# Nanobody contacts with the DUF2924 domain-containing protein from Alphaproteobacteria

Target, DUF2924 domain-containing protein: MRADRDRPITGTRLLREWQGVEQVVTVTADGFEWQGRPYKSLSAIARAITGTRWNGWVFFGLRNHRGRT
Starting nanobody, numbered sequentially along the chain: QVQLQESGGGLVQAGGSLRLSCAASGHTFSRYDMGWFRQAPGKEREFVGAIRWDGGIKSYADSVKDRFTISRDNAKNTVYLEMNNLKPEDTAVYYCAADSSNSLLFIQRGDADYWGQGTQVTVSS

In silico complex, binder last:
Amino acid sequence: MRADRDRPITGTRLLREWQGVEQVVTVTADGFEWQGRPYKSLSAIARAITGTRWNGWVFFGLRNHRGRT
Amino acid sequence: QVQLQESGGGLVQAGGSLRLSCAASGHTFSRYDMGWFRQAPGKEREFVGAIRWDGGIKSYADSVKDRFTISRDNAKNTVYLEMNNLKPEDTAVYYCAADSSNSLLFIQRGDADYWGQGTQVTVSS
């Protein structure tokens, strides 16, 4: 089981710079929005940005990668 | 212990700008995520924005998007909130917060380890 209450508040903007470009994600009621397109997970967005697999929560700073949570 | 002291608040006309500062005393400022909150009279405290310990990741509430910018200077142990195009509804006491969990979700939820005393921002029409 996982804690579903650890989701960002709907409407929150998440900003991360990647290779000199600021990436902006908006949290929506049904998931996320990046570059005007809907996504169901932050990991899908992180892969679209970087071309490689990422834990999307770690990529956007919502979880500490070290120490597993 | 970490102590946080906000400054830069005041009275400003609508459309104006203010820059808030939050100075941290104590060690290891560079290990803390930082956030800003605000509370208007009769309202619950509201998340404004947060910035990761290294400055590389930021988040903002919908109500302030494109108008406010959070930044930090780890050499000066200070976090800033630059507020532009201010509106009367931005009137509130603004609080600085610090959190060591390395998750910006904790700051968004108001679960920070340390809090400042607040600085008043009043935006007149």

All structures and binding outcomes below are computed estimates, not measurements, and would need experiments to confirm them.

## CDR2 and the 102–104 stretch of CDR3

The first round, with the starting design as the reference, made the mutation I57S in CDR2. I57 packed on two target residues, R16 in a strand and F60 at the end of a helix. With serine there, the nanobody was predicted to bind worse, and the reference stayed as it was. The model no longer settled on a reliable placement, so no new contacts can be read. Serine is smaller and more polar than isoleucine, and probably covered F60 less well.

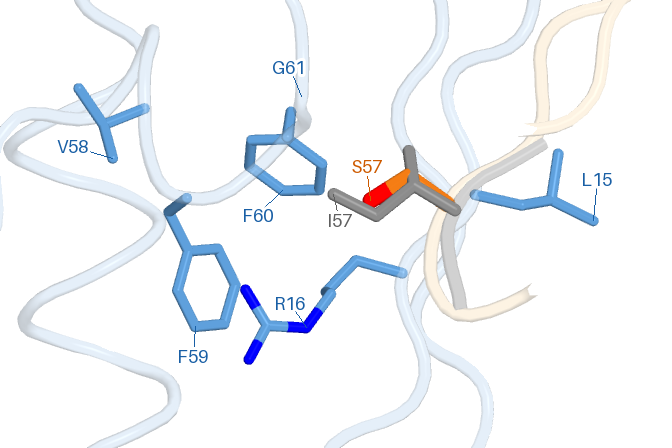
Close-up of I57S, with the old side chain in gray, the new one in orange and the target's residues, including R16 and F60, in blue. Dashes in these pictures mark polar contacts in a single prediction; a bond that most other predictions lack is treated as absent in the text.

The next round joined two CDR3 mutations, N102P/L104N. N102 paired backbone to backbone with the target's N64 and also packed on it, while L104 made a backbone pair with the target's G61. Computed binding went down, and neither change was kept. The pose was again too uncertain to show what replaced these contacts. Proline cannot donate a backbone hydrogen bond and asparagine is more polar than leucine, so either change could have done harm; the round does not separate them.

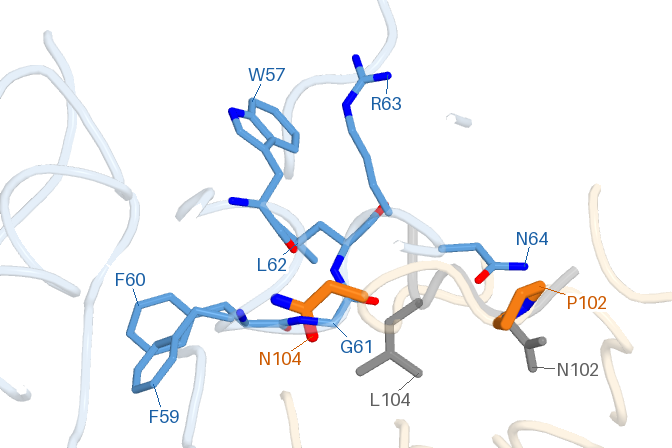
Close-up of N102P/L104N laid onto the earlier design's pose, with target residues G61 and N64 among those drawn.

R31S followed, in CDR1. R31 had no lasting contact with the target. Predicted affinity was essentially unchanged, and the reference kept its arginine. S31 did not reach the target either, which fits the flat result. The binder's S59, in CDR2, now packed on the target's L14, but this brought no visible gain.

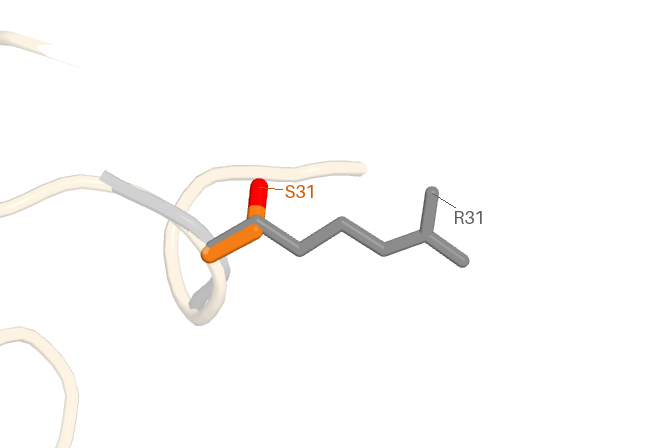
Close-up of R31S, where no target residue is close enough to be drawn.

In the round after that, the mutation was S103A in CDR3. The side chain of S103 hydrogen-bonded to the backbone of L62, in a target loop. Computed binding held level, and the serine stayed in the reference. A103 gave up that hydrogen bond and packed on the target's R63 instead. The two contacts may have roughly offset each other.

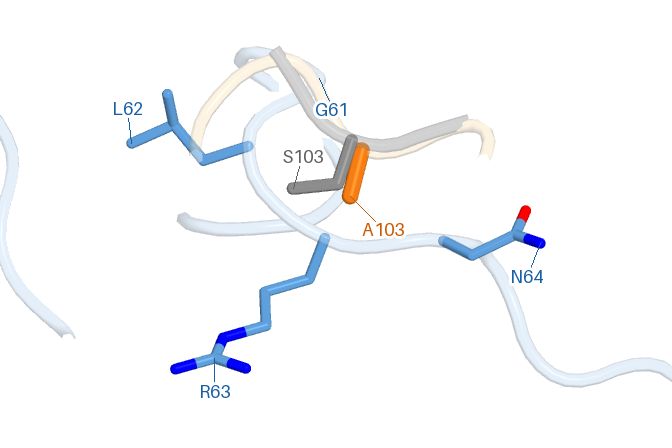
Close-up of S103A, with target residues L62 and R63 among those drawn.

## Positions 57, 102 and 104 with other side chains

I57W/Q108L changed CDR2 and CDR3 at once. I57 still packed on the target's R16 and F60, and Q108, in CDR3, packed on P8 in a target loop. The double mutant was predicted to bind worse and was set aside. No dependable pose emerged, so the new contacts are unknown. Tryptophan is much bulkier than isoleucine and may not have fitted the same space, but the loss cannot be assigned to either mutation.

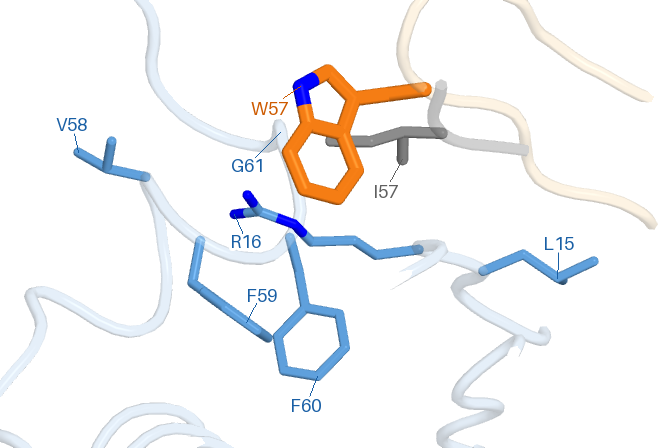
Close-up of I57W, with target residues R16 and F60 among those drawn.

N102G then removed a whole side chain. N102 held the target's N64 through its backbone and by packing. Predicted affinity stayed about where it was, and the reference kept N102. G102 came only lightly near the target's G61, R63 and N64, while the side chain of the binder's R109 gained a hydrogen bond to the backbone of the target's D4. That gain may have made up for the weaker contact at N64.

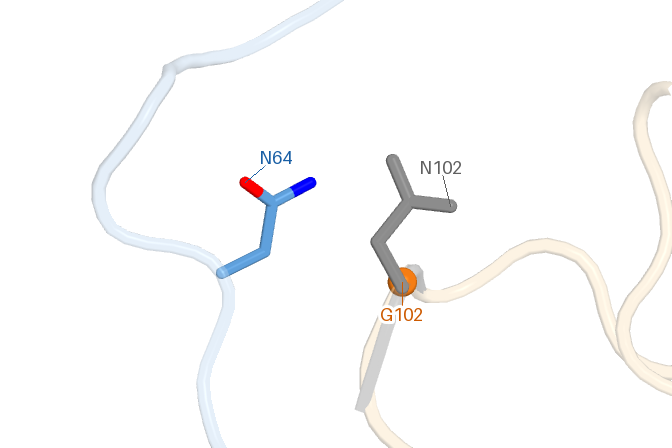
Close-up of N102G, with target residue N64 drawn.

I57L kept position 57 hydrophobic and close to its original size. The isoleucine it replaced packed on the target's R16 and F60. Computed binding went down, so I57 remained. The model again gave no trustworthy placement. Since leucine is as greasy as isoleucine, hydrophobicity alone cannot explain the result; the shape of the side chain probably matters as well.

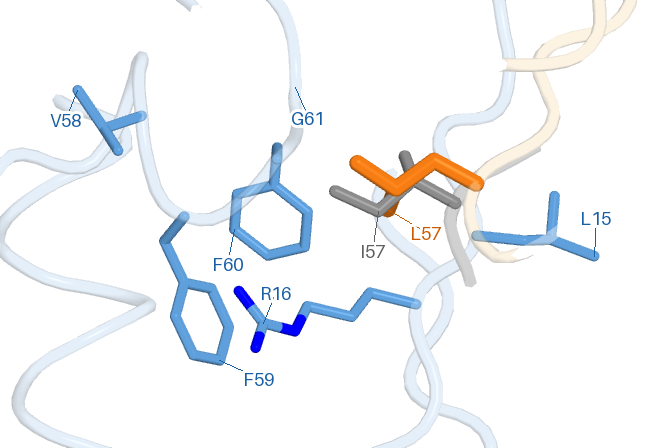
Close-up of I57L, with target residues R16 and F60 among those drawn.

L104Y placed an aromatic residue in CDR3 where L104 had made its backbone pair with the target's G61. The variant was predicted to bind worse, and L104 was retained. Its pose could not be resolved with confidence. Tyrosine is larger than leucine and carries a polar hydroxyl, either of which may have suited this spot poorly.

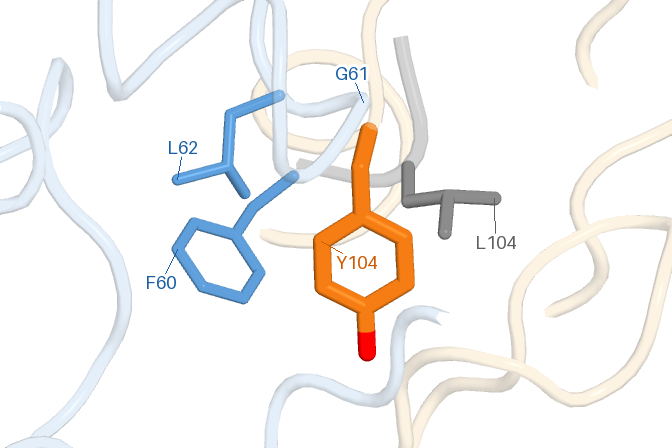
Close-up of L104Y, with target residues F60, G61 and L62 drawn.

## Positions 59 and 103

S59V returned to CDR2. In the reference, S59 lay near the target's strand residues T12, R13 and L14 but made only slight contact. Predicted affinity increased by a large margin, and V59 was carried forward into a new reference. V59 packed on the target's L14, and the backbone of the binder's G56 now paired with that of the target's E17. N102 lost its packing on N64 but kept the backbone pair. The likely reason is that valine offers L14 a hydrophobic partner where serine was small and polar.

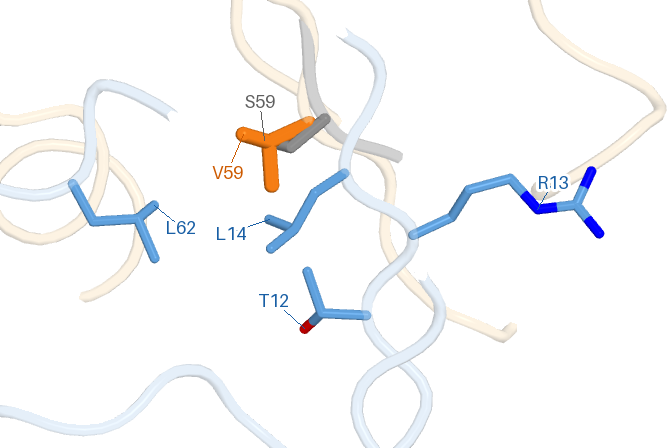
Close-up of S59V, with target residues T12, R13, L14 and L62 drawn.

S103A was then made on this new reference, where the side chain of S103 still hydrogen-bonded to the backbone of the target's L62. Computed binding went up, and A103 was carried forward. As before, the alanine packed on the target's R63. Here, though, L104 also packed on the target's L62, and L105 formed a backbone pair with L62. These added contacts may account for the gain, although it is unclear why they appeared only alongside V59.

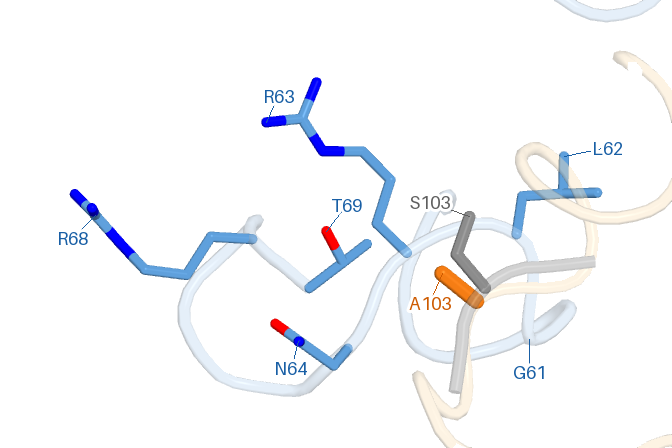
Close-up of S103A beside V59, with target residues L62 and R63 among those drawn.

A103K put a long, charged side chain at the same position, where A103 packed on the target's R63. Predicted affinity decreased sharply, and the alanine stayed. K103 packed on the target's N64 instead. Elsewhere, the binder's F106 no longer packed on T69, the target's last residue, and the side chain of Q108 lost its hydrogen bond to the backbone of I9. A likely cause is that lysine brought a second positive charge close to R63.

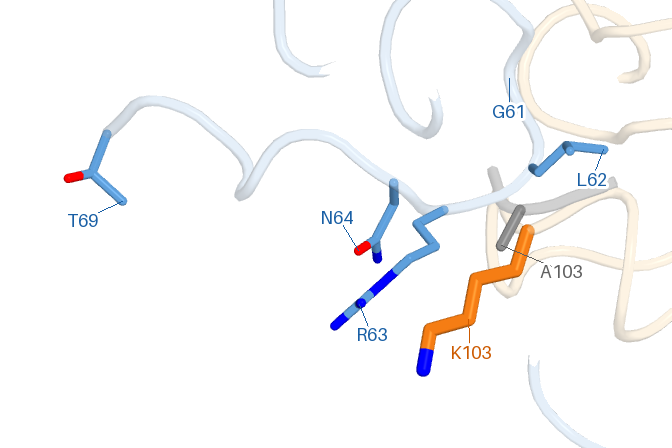
Close-up of A103K, with target residues R63, N64 and T69 among those drawn.

## The E17 edge and the contacts around position 105

G56L/F106R paired a CDR2 mutation with one in CDR3. G56 touched the target's E17 through a backbone pair only, and F106 packed on T69. The double mutant was predicted to bind much better, and both mutations were carried forward. L56 kept the backbone pair and added packing on E17, while R106 had no lasting contact with the target. Leucine's extra surface may have helped, but the two mutations were never tested apart.

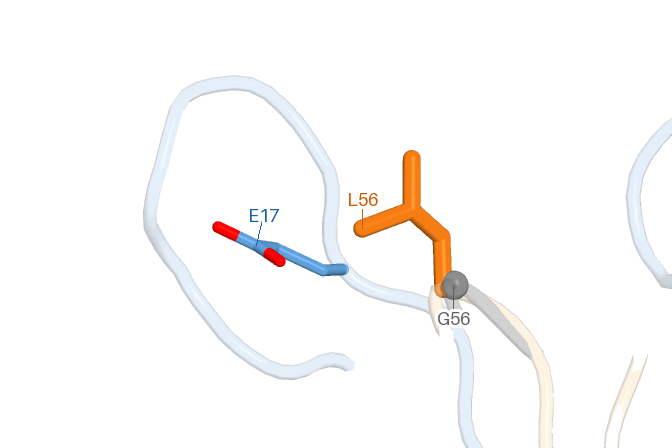
Close-up of G56L, with target residue E17 drawn.

L56D/L105H came next. L56 packed on the target's E17 and paired with its backbone; L105, in CDR3, packed on the target's D6, P8 and L62 and paired with the backbone of L62. Computed binding went down, and both leucines stayed. D56 kept its backbone pair but set a negative charge beside E17. H105 kept its pair with L62, hydrogen-bonded through its side chain to the backbone of R5 and packed on R5, D6, R7, W57 and L62, but no longer on P8. Q108 lost its hydrogen bond to I9. Repulsion between D56 and E17 is a plausible cause, though the share of each mutation is unknown.

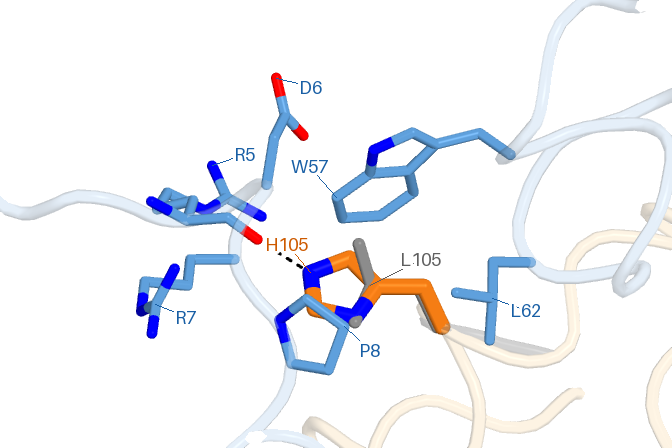
Close-up of L105H, with target residues R5, D6, W57 and L62 among those drawn.

S101D/L105R was confined to CDR3. S101 only grazed the target's N64, and L105 made the contacts with D6, P8 and L62 just described. The pair was predicted to bind far worse and was not adopted. The backbone of D101 hydrogen-bonded to N64, and R105 still packed on D6 and L62, but its contact with P8 and its backbone pair were gone. L104 came away from L62, and Q108 from I9. Arginine, though opposite in charge to D6, probably could not replace leucine's hydrophobic contact; D101 may also have contributed.

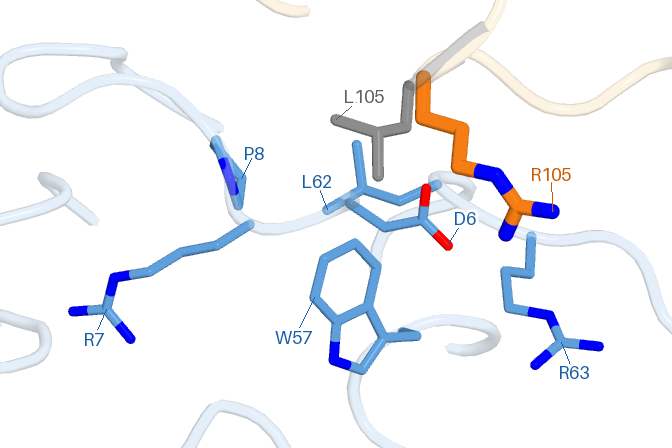
Close-up of L105R, with target residues D6, P8 and L62 among those drawn.

V59I/R109K altered both CDR2 and CDR3. V59 packed on the target's L14, and R109 lay loosely near R5 and D6. Predicted affinity barely moved, and the reference kept V59 and R109. I59 packed on both L14 and L62, the side chain of K109 hydrogen-bonded to the backbone of R7, and the binder's I57 gained packing on G61. Why these extra contacts brought no gain is not clear from the model.

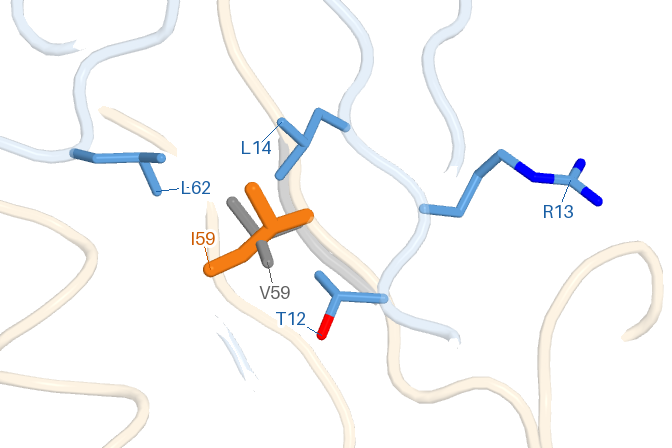
Close-up of V59I, with target residues T12, R13, L14 and L62 drawn.

L105I exchanged one hydrophobic residue for another of the same size. L105 packed on the target's D6, P8 and L62 and paired with the backbone of L62. The variant was predicted to bind worse, so L105 stayed. I105 kept P8, L62 and the backbone pair but lost D6. The difference in side-chain shape is the likeliest reason.

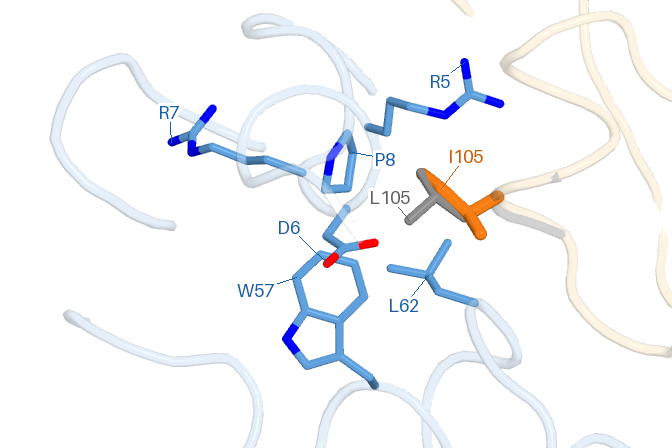
Close-up of L105I, with target residues D6, P8 and L62 among those drawn.

## The best design

The best design carries G56L, S59V, S103A and F106R, and its predicted affinity is far above that of the starting nanobody.

Best nanobody: QVQLQESGGGLVQAGGSLRLSCAASGHTFSRYDMGWFRQAPGKEREFVGAIRWDGLIKVYADSVKDRFTISRDNAKNTVYLEMNNLKPEDTAVYYCAADSSNALLRIQRGDADYWGQGTQVTVSS

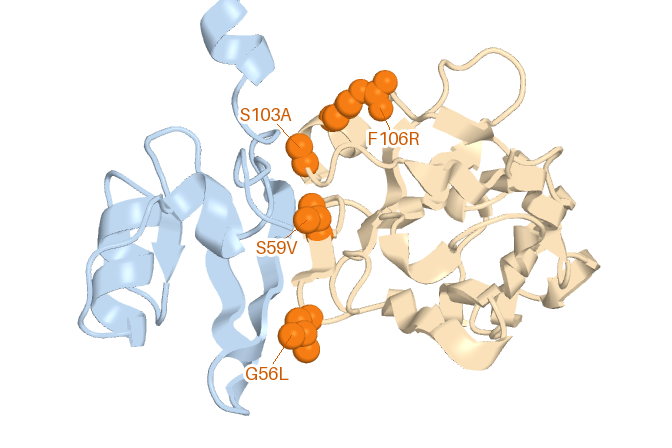
The whole final complex, with the target in pale blue, the nanobody in pale orange and the side chains that differ from the start as orange spheres.

## What this target wants from a binder

The predictions favor a nanobody that lays CDR2 along the target's strand residues L14 to E17 and CDR3 along the loop from G61 to N64, with CDR3 also reaching D6, P8 and I9.

In CDR2, position 57 wants isoleucine: serine and leucine each lowered predicted binding, as did tryptophan alongside Q108L. Position 59 wants a hydrophobic residue against L14; valine far outdid serine, and isoleucine, tested with R109K, was no better. Leucine looks suitable at position 56 beside E17, though its benefit was never separated from F106R, and an acidic residue there is best avoided on charge grounds.

In CDR3, position 103 wants something small near R63. Alanine was neutral at first and helpful once V59 was present, whereas lysine was strongly unfavorable. Leucine is favored at 104, where tyrosine did worse. It is also favored at 105, where isoleucine fell short and where histidine and arginine appeared only in losing pairs. Position 102 tolerated glycine in the starting design, so its side chain seems less critical than its neighbors. Q108 is worth keeping for its contacts with I9, although no round tested it alone.